An arginine-rich surface is an awkward thing to bind. Each arginine ends in a positive charge that water already serves well, and carries it on a long, flexible stalk, so a partner must offer enough to repay the loss of both water and freedom. The site here, on a DNA-binding GntR family transcriptional regulator from Thermomonosporaceae, mixes such arginines with small polar residues along helices and a loop.

The target sequence: MTRRTAWGTYTRITAALRQRITDGTYATGSCLPSEAALCAEFGVARTTVRRALSTLQDEALITVRPGVGRCVQDDAAQPRTRSEHIAANLRHQIETGRFQPGDPLPSEAQLSRRYGVSRSTARTALKALEAAGLVTCVHGKGRYVRQDVPR

The starting design, a 69-residue helical minibinder: PSPELEELFRKFRRGDIDEDEFYHLLELAEMEGMTDVLYYIARNVPPELRHVFYTVFGDDEELRRAMNQ

The two are predicted to dock like this:
């Protein structure tokens, strides 16, 4: 049996923990289980758990509270995640004309490098722009500002 | 050390290791208790991979100090 890559394993754990935060299993302001508890639950090494937690922290879903642990972030007044911050920045550039209708947006790889985030965080930002109706995905080509942006 | 650890460590020494592989290398070295390997890695982390080392071992004062030397 071929061992799956560490990316696949950490991504699955990140998604599971994100789901628990978003559905309220982990309440706002409460603390996540310890690293040891998460390692035991998922059957993975501390390195994999720390990678997943780092991703959630980069997304502004959790924060480190010294002497307490990692806790669910409750700041709702600003973009709540790194992906939401990236999406808001790109949306602003579209609205101000920095990106014109029909222009290509940066790729997932370019955004990952530019913002210092995972490829999945960059992808989430681009998908948010799609969901908002600001961009369209062209198979094999990438994402583009929609031609029919209202004025 | 396991054959997988030896292979990843060889890639690290050659500069032929990507971020996913580096996470895996750190994981194996920690799980197998390879303290000397971790110190060698700390002293030789290329700049583009330092953020990974900090993610995994940023709370380990001795390893962090070794990386900053």
């Amino acid at each position: 049996m071929t061992r799956r890559t560490a990316w696949g394993t950490y991504t699955r754990i990140t998604a599971a923990l994100r789901q628990r935060i978003t559905d309220g299993t982990y309440a706002t302001g409460s603390c996540l289980p310890s690293e040891a508890a998460l390692c035991a639950e998922f059957g993975v090494a501390r390195t994999t758990v720390r990678r997943a937690l780092s991703t959630l922290q980069d997304e502004a879903l959790i924060t480190v509270r010294p002497g307490v642990g990692r806790c669910v972030q409750d700041d709702a007044a600003q973009p709540r995640t790194r992906s939401e911050h990236i999406a808001a920045n790109l949306r602003h550039q579209i609205e101000t004309g920095r990106f014109q209708p029909g222009d290509p947006l940066p790729s997932e790889a370019q955004l990952s490098r530019r913002y210092g985030v995972s490829r999945s965080t960059a992808r989430t930002a681009l998908k948010a722009l799609e969901a908002a109706g600001l961009v369209t995905c062209v198979h094999g080509k990438g994402r583009y500002v929609r031609q029919d942006v209202p004025r | 050390p396991s054959p997988e650890l030896e292979e990843l460590f060889r890639k690290f020494r050659r500069g032929d290791i990507d971020e996913d592989e580096f996470y895996h290398l750190l994981e194996l070295a920690e799980m197998e208790g390879m303290t000397d390997v971790l110190y060698y890695i700390a002293r030789n982390v290329p700049p583009e991979l330092r953020h990974v080392f900090y993610t995994v071992f940023g709370d380990d004062e001795e390893l962090r100090r070794a990386m900053n030397q």

All the structures and binding outcomes that follow are computed predictions, not measurements.

At the start, helix 2 of the binder supplies most of the interface. Its E19 and D20 form salt bridges with target R51, and D20 also rests against target W7. Binder Y23 lies on target R51, binder E27 meets target A45 and T47, and binder E30 pairs with target R46. Target R50 has a backbone hydrogen bond with V56 in binder helix 4 and a salt bridge with D59 in a binder loop. Each step modifies the current lead, meaning the best design so far.

## Step 1: Y23D

On helix 2, Y23D in the binder is predicted to weaken binding to the target. Tyrosine lies against target R51, whereas the aspartate variant cannot be placed on the target with confidence. An acid beside an arginine sounds attractive, but this short side chain probably gives up too much packing surface. The starting design remains the current lead.

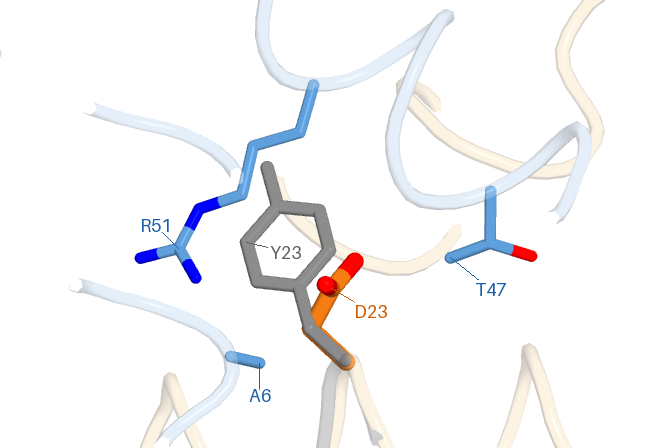
Y23D overlaid on the earlier pose, with the old side chain in gray, the new one in orange, and target A6, T47 and R51 in blue. Each close-up shows one of several predicted models, with close polar atoms joined by dashes; the discussion ignores those that don't recur across predictions.

## Step 2: Y23W

Y23W is worth a look, because it improves predicted binding. Tryptophan keeps the contact with target R51 and also reaches target T47. Its broad indole ring suits an arginine's flat charged group and hydrocarbon stalk, and the wider coverage plausibly explains the gain. W23 is carried forward.

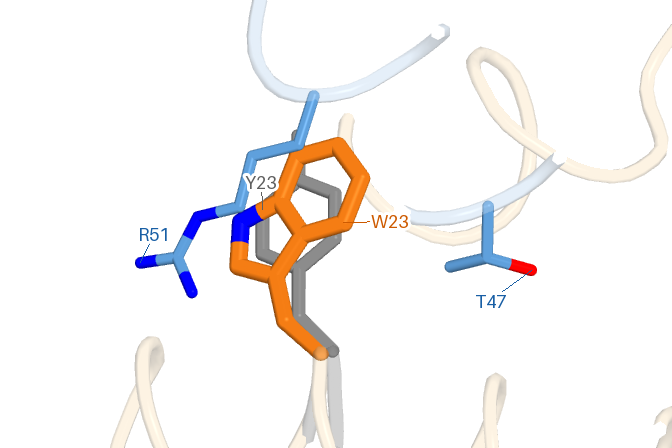
Y23W beside target T47 and R51, with the old binder overlaid on the new pose.

## Step 3: D20W

Let's talk about D20W. It badly hurts modelled binding. Aspartate in binder helix 2 touches target W7 and pairs with target R51; with tryptophan, no reliable arrangement emerges. The lost charge, the added bulk or both may be responsible, and the current lead keeps D20.

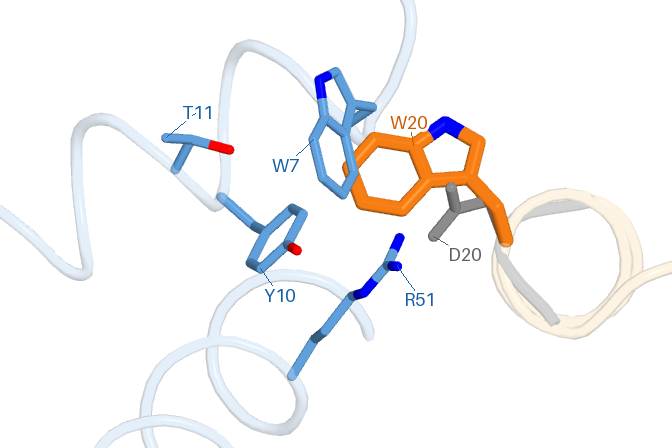
D20W overlaid on the earlier pose, among target W7, Y10, T11 and R51.

## Step 4: W23A and E30Y

If W23A and E30Y are made together, binding is likely to be far poorer. Binder helix 2 loses both the ring covering target T47 and R51 and the glutamate that, in the current lead, hydrogen-bonds to T47. The variant has no convincing placement. Blame cannot be divided between the replacements, and neither is kept.

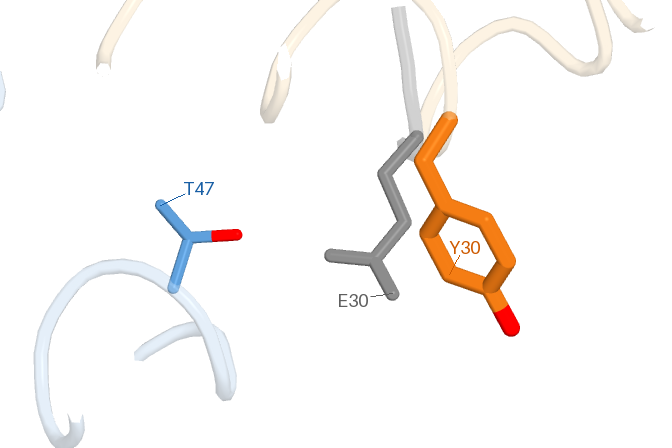
E30Y near target T47, with the variant overlaid on the earlier pose.

## Step 5: W23L

An aliphatic replacement, W23L in the binder, greatly weakens predicted binding. Tryptophan's packing against target T47 and R51 gives way to an uncertain pose. Leucine is hydrophobic but smaller and branched, which suggests that greasiness alone cannot substitute for a broad, flat face. W23 stays.

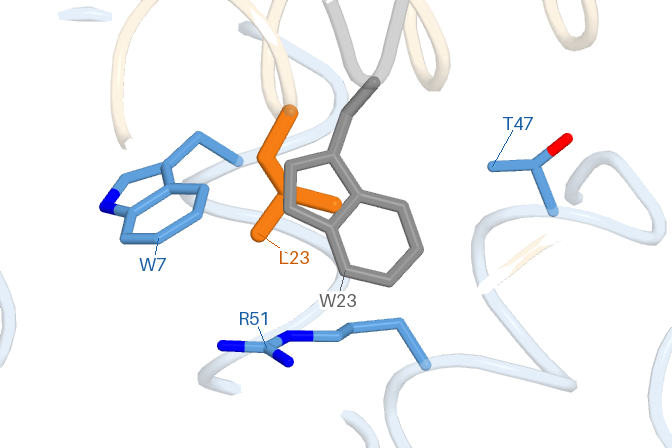
W23L with target W7, T47 and R51.

## Step 6: T55W

T55W deserves a look, because it severely impairs computed binding. Threonine in binder helix 4 has a backbone hydrogen bond with target R50, and the tryptophan variant finds no dependable fit. The likely difficulty is fitting a large ring where the chains approach so closely. The current lead is unchanged.

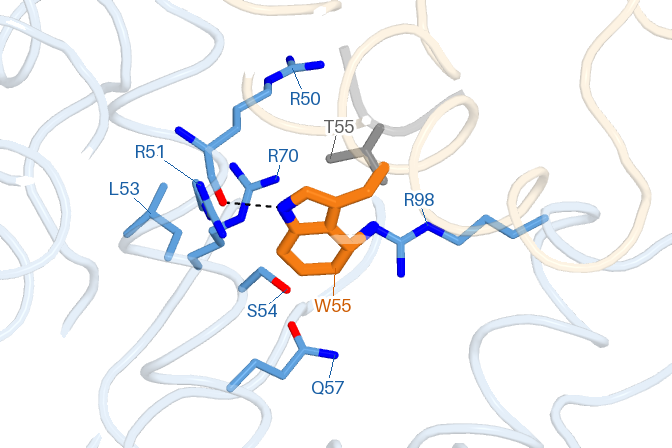
T55W among target R50, R51, L53, S54, Q57, R70 and R98.

## Step 7: W23Q

Consider W23Q. It hurts predicted binding a great deal. Where tryptophan covers target T47 and R51, glutamine leaves the binder without a trustworthy pose. Its amide can form hydrogen bonds, but a narrow, flexible side chain apparently cannot do the work of the rigid ring. The replacement is dropped.

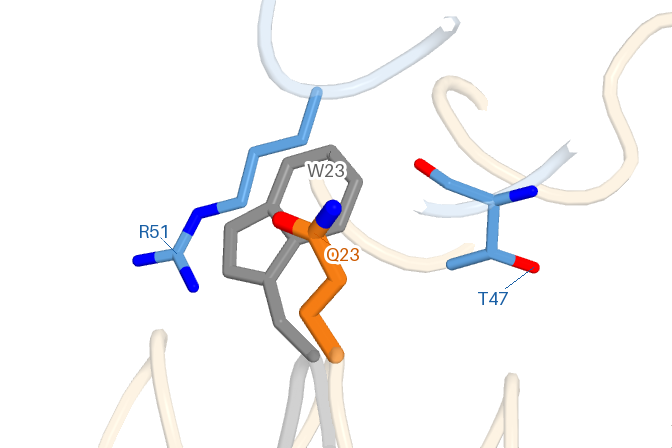
W23Q overlaid on the earlier pose, next to target T47 and R51.

## Step 8: W23A and M31E

With W23A and M31E, binding is expected to be much poorer. In binder helix 2, W23 rests on target T47 and R51, and M31 on target A45; after the change, the complex cannot be modelled confidently. Losing the ring is a reasonable suspect given the single replacements at position 23, though this pair isolates neither change. Both are discarded.

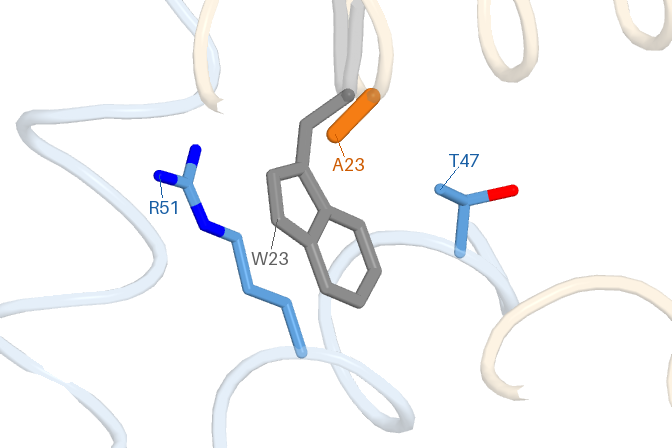
W23A overlaid on the earlier pose, facing target T47 and R51.

## Step 9: T55D

On helix 4, T55D in the binder strengthens predicted binding. Aspartate retains the backbone hydrogen bond with target R50, packs against and hydrogen-bonds to target S54, and forms a salt bridge with target R98. A compact acid seems well matched to this hydroxyl and positive charge, in a spot where tryptophan fares badly.

Contacts also shift elsewhere. Binder W23 now reaches target R50 and S54, and the binder's own R50 settles against target D103, while binder M31 leaves target A45. D55 joins W23 in the current lead.

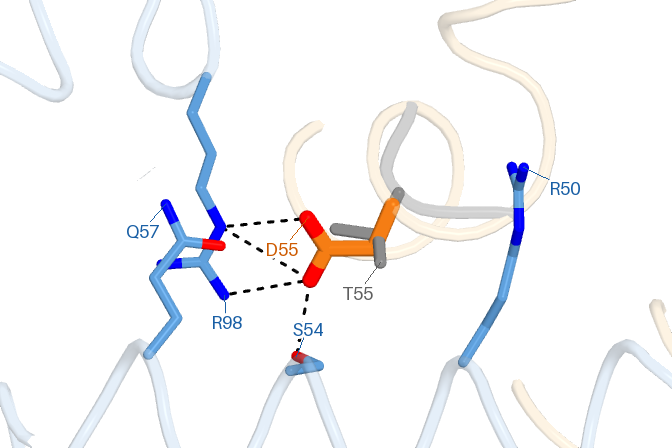
T55D with target R50, S54, Q57 and R98.

## Step 10: V56W

V56W merits attention, because it sharply impairs modelled binding. Valine in binder helix 4 has backbone hydrogen bonds with target R46 and R50, while the variant yields no credible complex. Tryptophan has the same backbone atoms, so its bulk may be preventing the close approach those bonds need. V56 is retained.

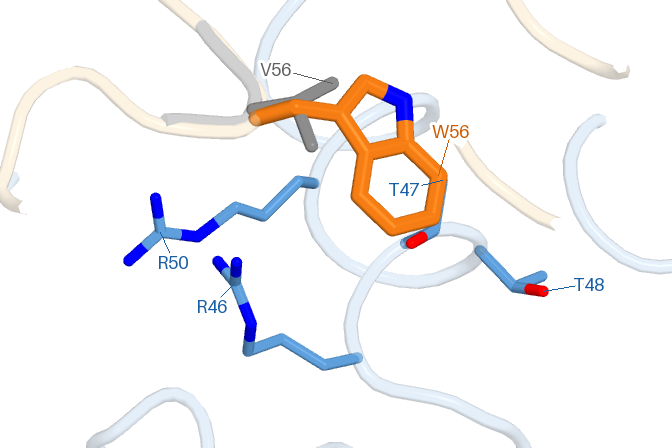
V56W overlaid on the earlier pose, near target R46, T47, T48 and R50.

## Step 11: E4D and R50P

Let's turn to the binder replacements E4D and R50P. Together they hurt predicted binding severely. Beforehand, E4 in helix 1 packs and forms a salt bridge with target R3, and binder R50 in helix 4 does likewise with target D103. Afterwards, neither position holds a consistent contact, and the binder sits differently.

Aspartate shortens the acid's reach, while proline removes a positive charge and tends to disrupt helices. Either could contribute, and neither is carried forward.

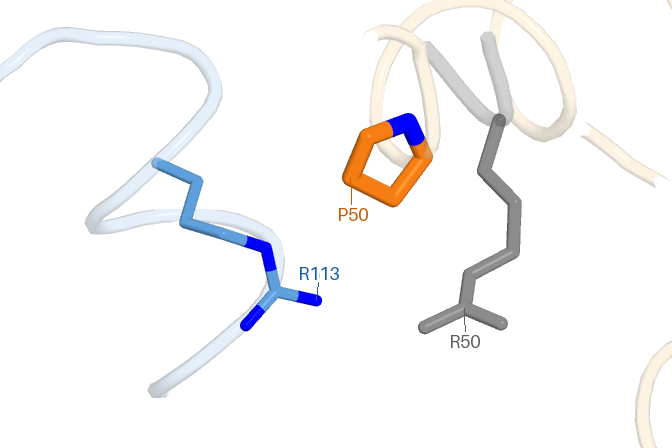
Binder R50P with target R113, the old binder overlaid on the new pose.

## Step 12: Y54W

If Y54W is made, binding is predicted to be better. Tyrosine in binder helix 4 lies against target G97 and R98 and hydrogen-bonds to the backbone of target T96. Tryptophan keeps the packing and gives up that bond. Glycine leaves the loop's backbone exposed, so a larger flat ring may cover it well enough to outweigh the loss. W54 enters the current lead.

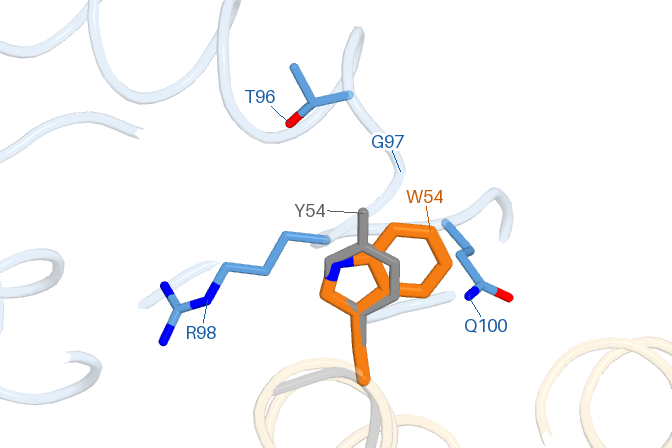
Y54W alongside target T96, G97, R98 and Q100.

## Step 13: W23Y

A return to the starting residue, W23Y in the binder, greatly weakens computed binding. Tryptophan by now spans target T47, R50, R51 and S54, and with tyrosine the placement becomes unreliable. Since tyrosine does pack here in the starting design, the revised interface may have come to depend on the larger ring. W23 stays.

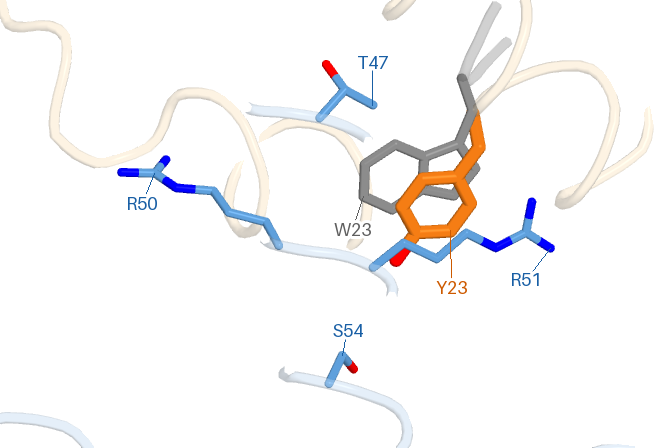
W23Y with target T47, R50, R51 and S54.

## Step 14: F57Y

F57Y is worth examining, because it improves predicted binding. Both rings, in binder helix 4, only graze target R46 and R50. Meanwhile, target T47 loses its packing with binder W23 and its hydrogen bond with binder E30. These contacts do not explain the gain. Y57 is carried forward.

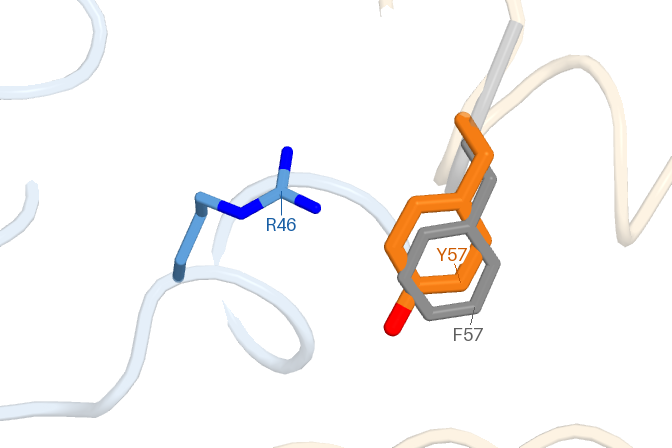
F57Y near target R46.

## Step 15: E48A and N68L

Now take E48A and N68L. Together they help modelled binding. In binder helix 4, glutamate lies against target P104, which alanine only brushes. In binder helix 5, leucine turns asparagine's glancing contact with target Q100 into real packing.

Leucine may suit the hydrocarbon portion of that glutamine, and both new residues favor helices, but neither can be credited alone. The current lead takes both.

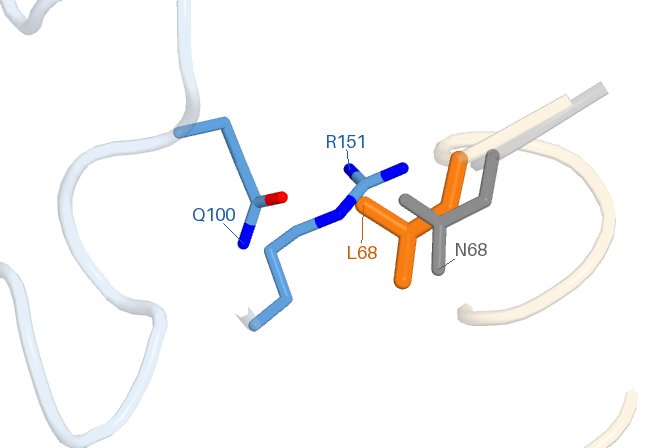
N68L with target Q100 and R151.

## Step 16: Y57G

If Y57G is made, binding is likely to be far poorer. Tyrosine skims target R46 and R50, and glycine skims only the latter. Binder D55 loses its backbone hydrogen bond with target R50. Elsewhere, binder W23 regains target T47, binder E27 hydrogen-bonds to target T48, and binder E30 to the backbone of target T47.

These additions evidently do not compensate. Glycine may loosen helix 4 or remove support that an aromatic ring provides within the binder. Y57 is kept.

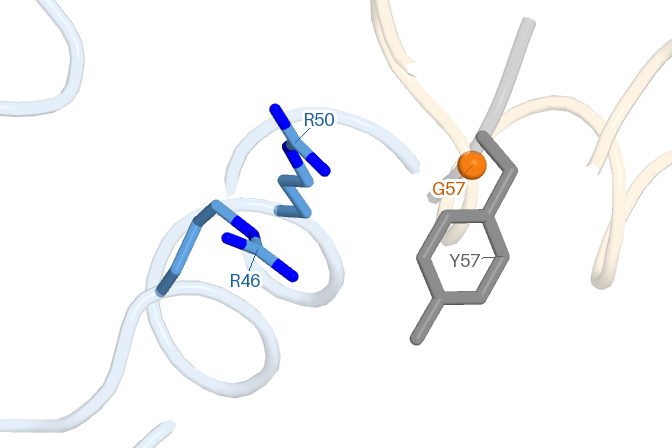
Y57G beside target R46 and R50.

## What this target wants

The best design comes from step 15 and carries Y23W, E48A, Y54W, T55D, F57Y and N68L. Its predicted binding is far better than that of the starting design, and its interface is modelled with confidence.

Its sequence: PSPELEELFRKFRRGDIDEDEFWHLLELAEMEGMTDVLYYIARNVPPALRHVFWDVYGDDEELRRAMLQ

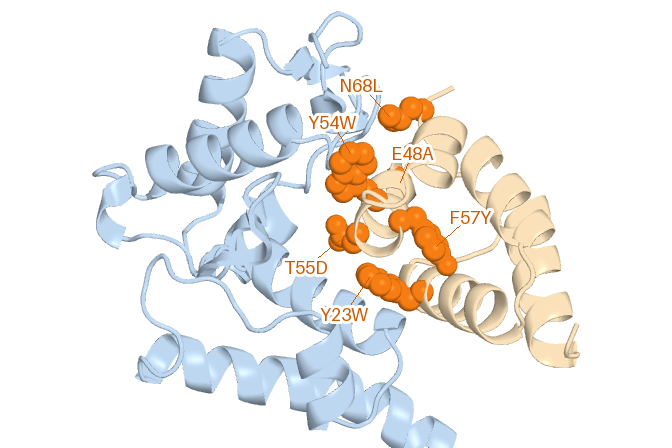
The whole final complex, with the target in pale blue, the binder in pale orange and side chains that differ from the start as orange spheres.

The predictions favor broad aromatic faces supported by well-placed charges. On the binder, that means tryptophan at 23 against target R50, R51 and S54, and tryptophan at 54 against target G97 and R98. They favor aspartate at 20 for target R51, and aspartate at 55 for target S54 and R98. Tyrosine is preferred at 57 despite scant contact, and alanine at 48 with leucine at 68 is favored as a pair.

The modelled interface also pairs binder E30 with target R46, binder R50 with target D103, and binder D59 with target R50, although D59 sits near the like charge of target E35. None of these binder positions is tested alone.

The predictions disfavor a smaller side chain at binder position 23, tryptophan at 20, 55 or 56, and glycine at 57. Proline at 50 is also suspect, though it appears only in a paired replacement. Overall, they favor an intact helix 4 with compact residues where its backbone meets the target, and large rings where there is a surface for them to lie on.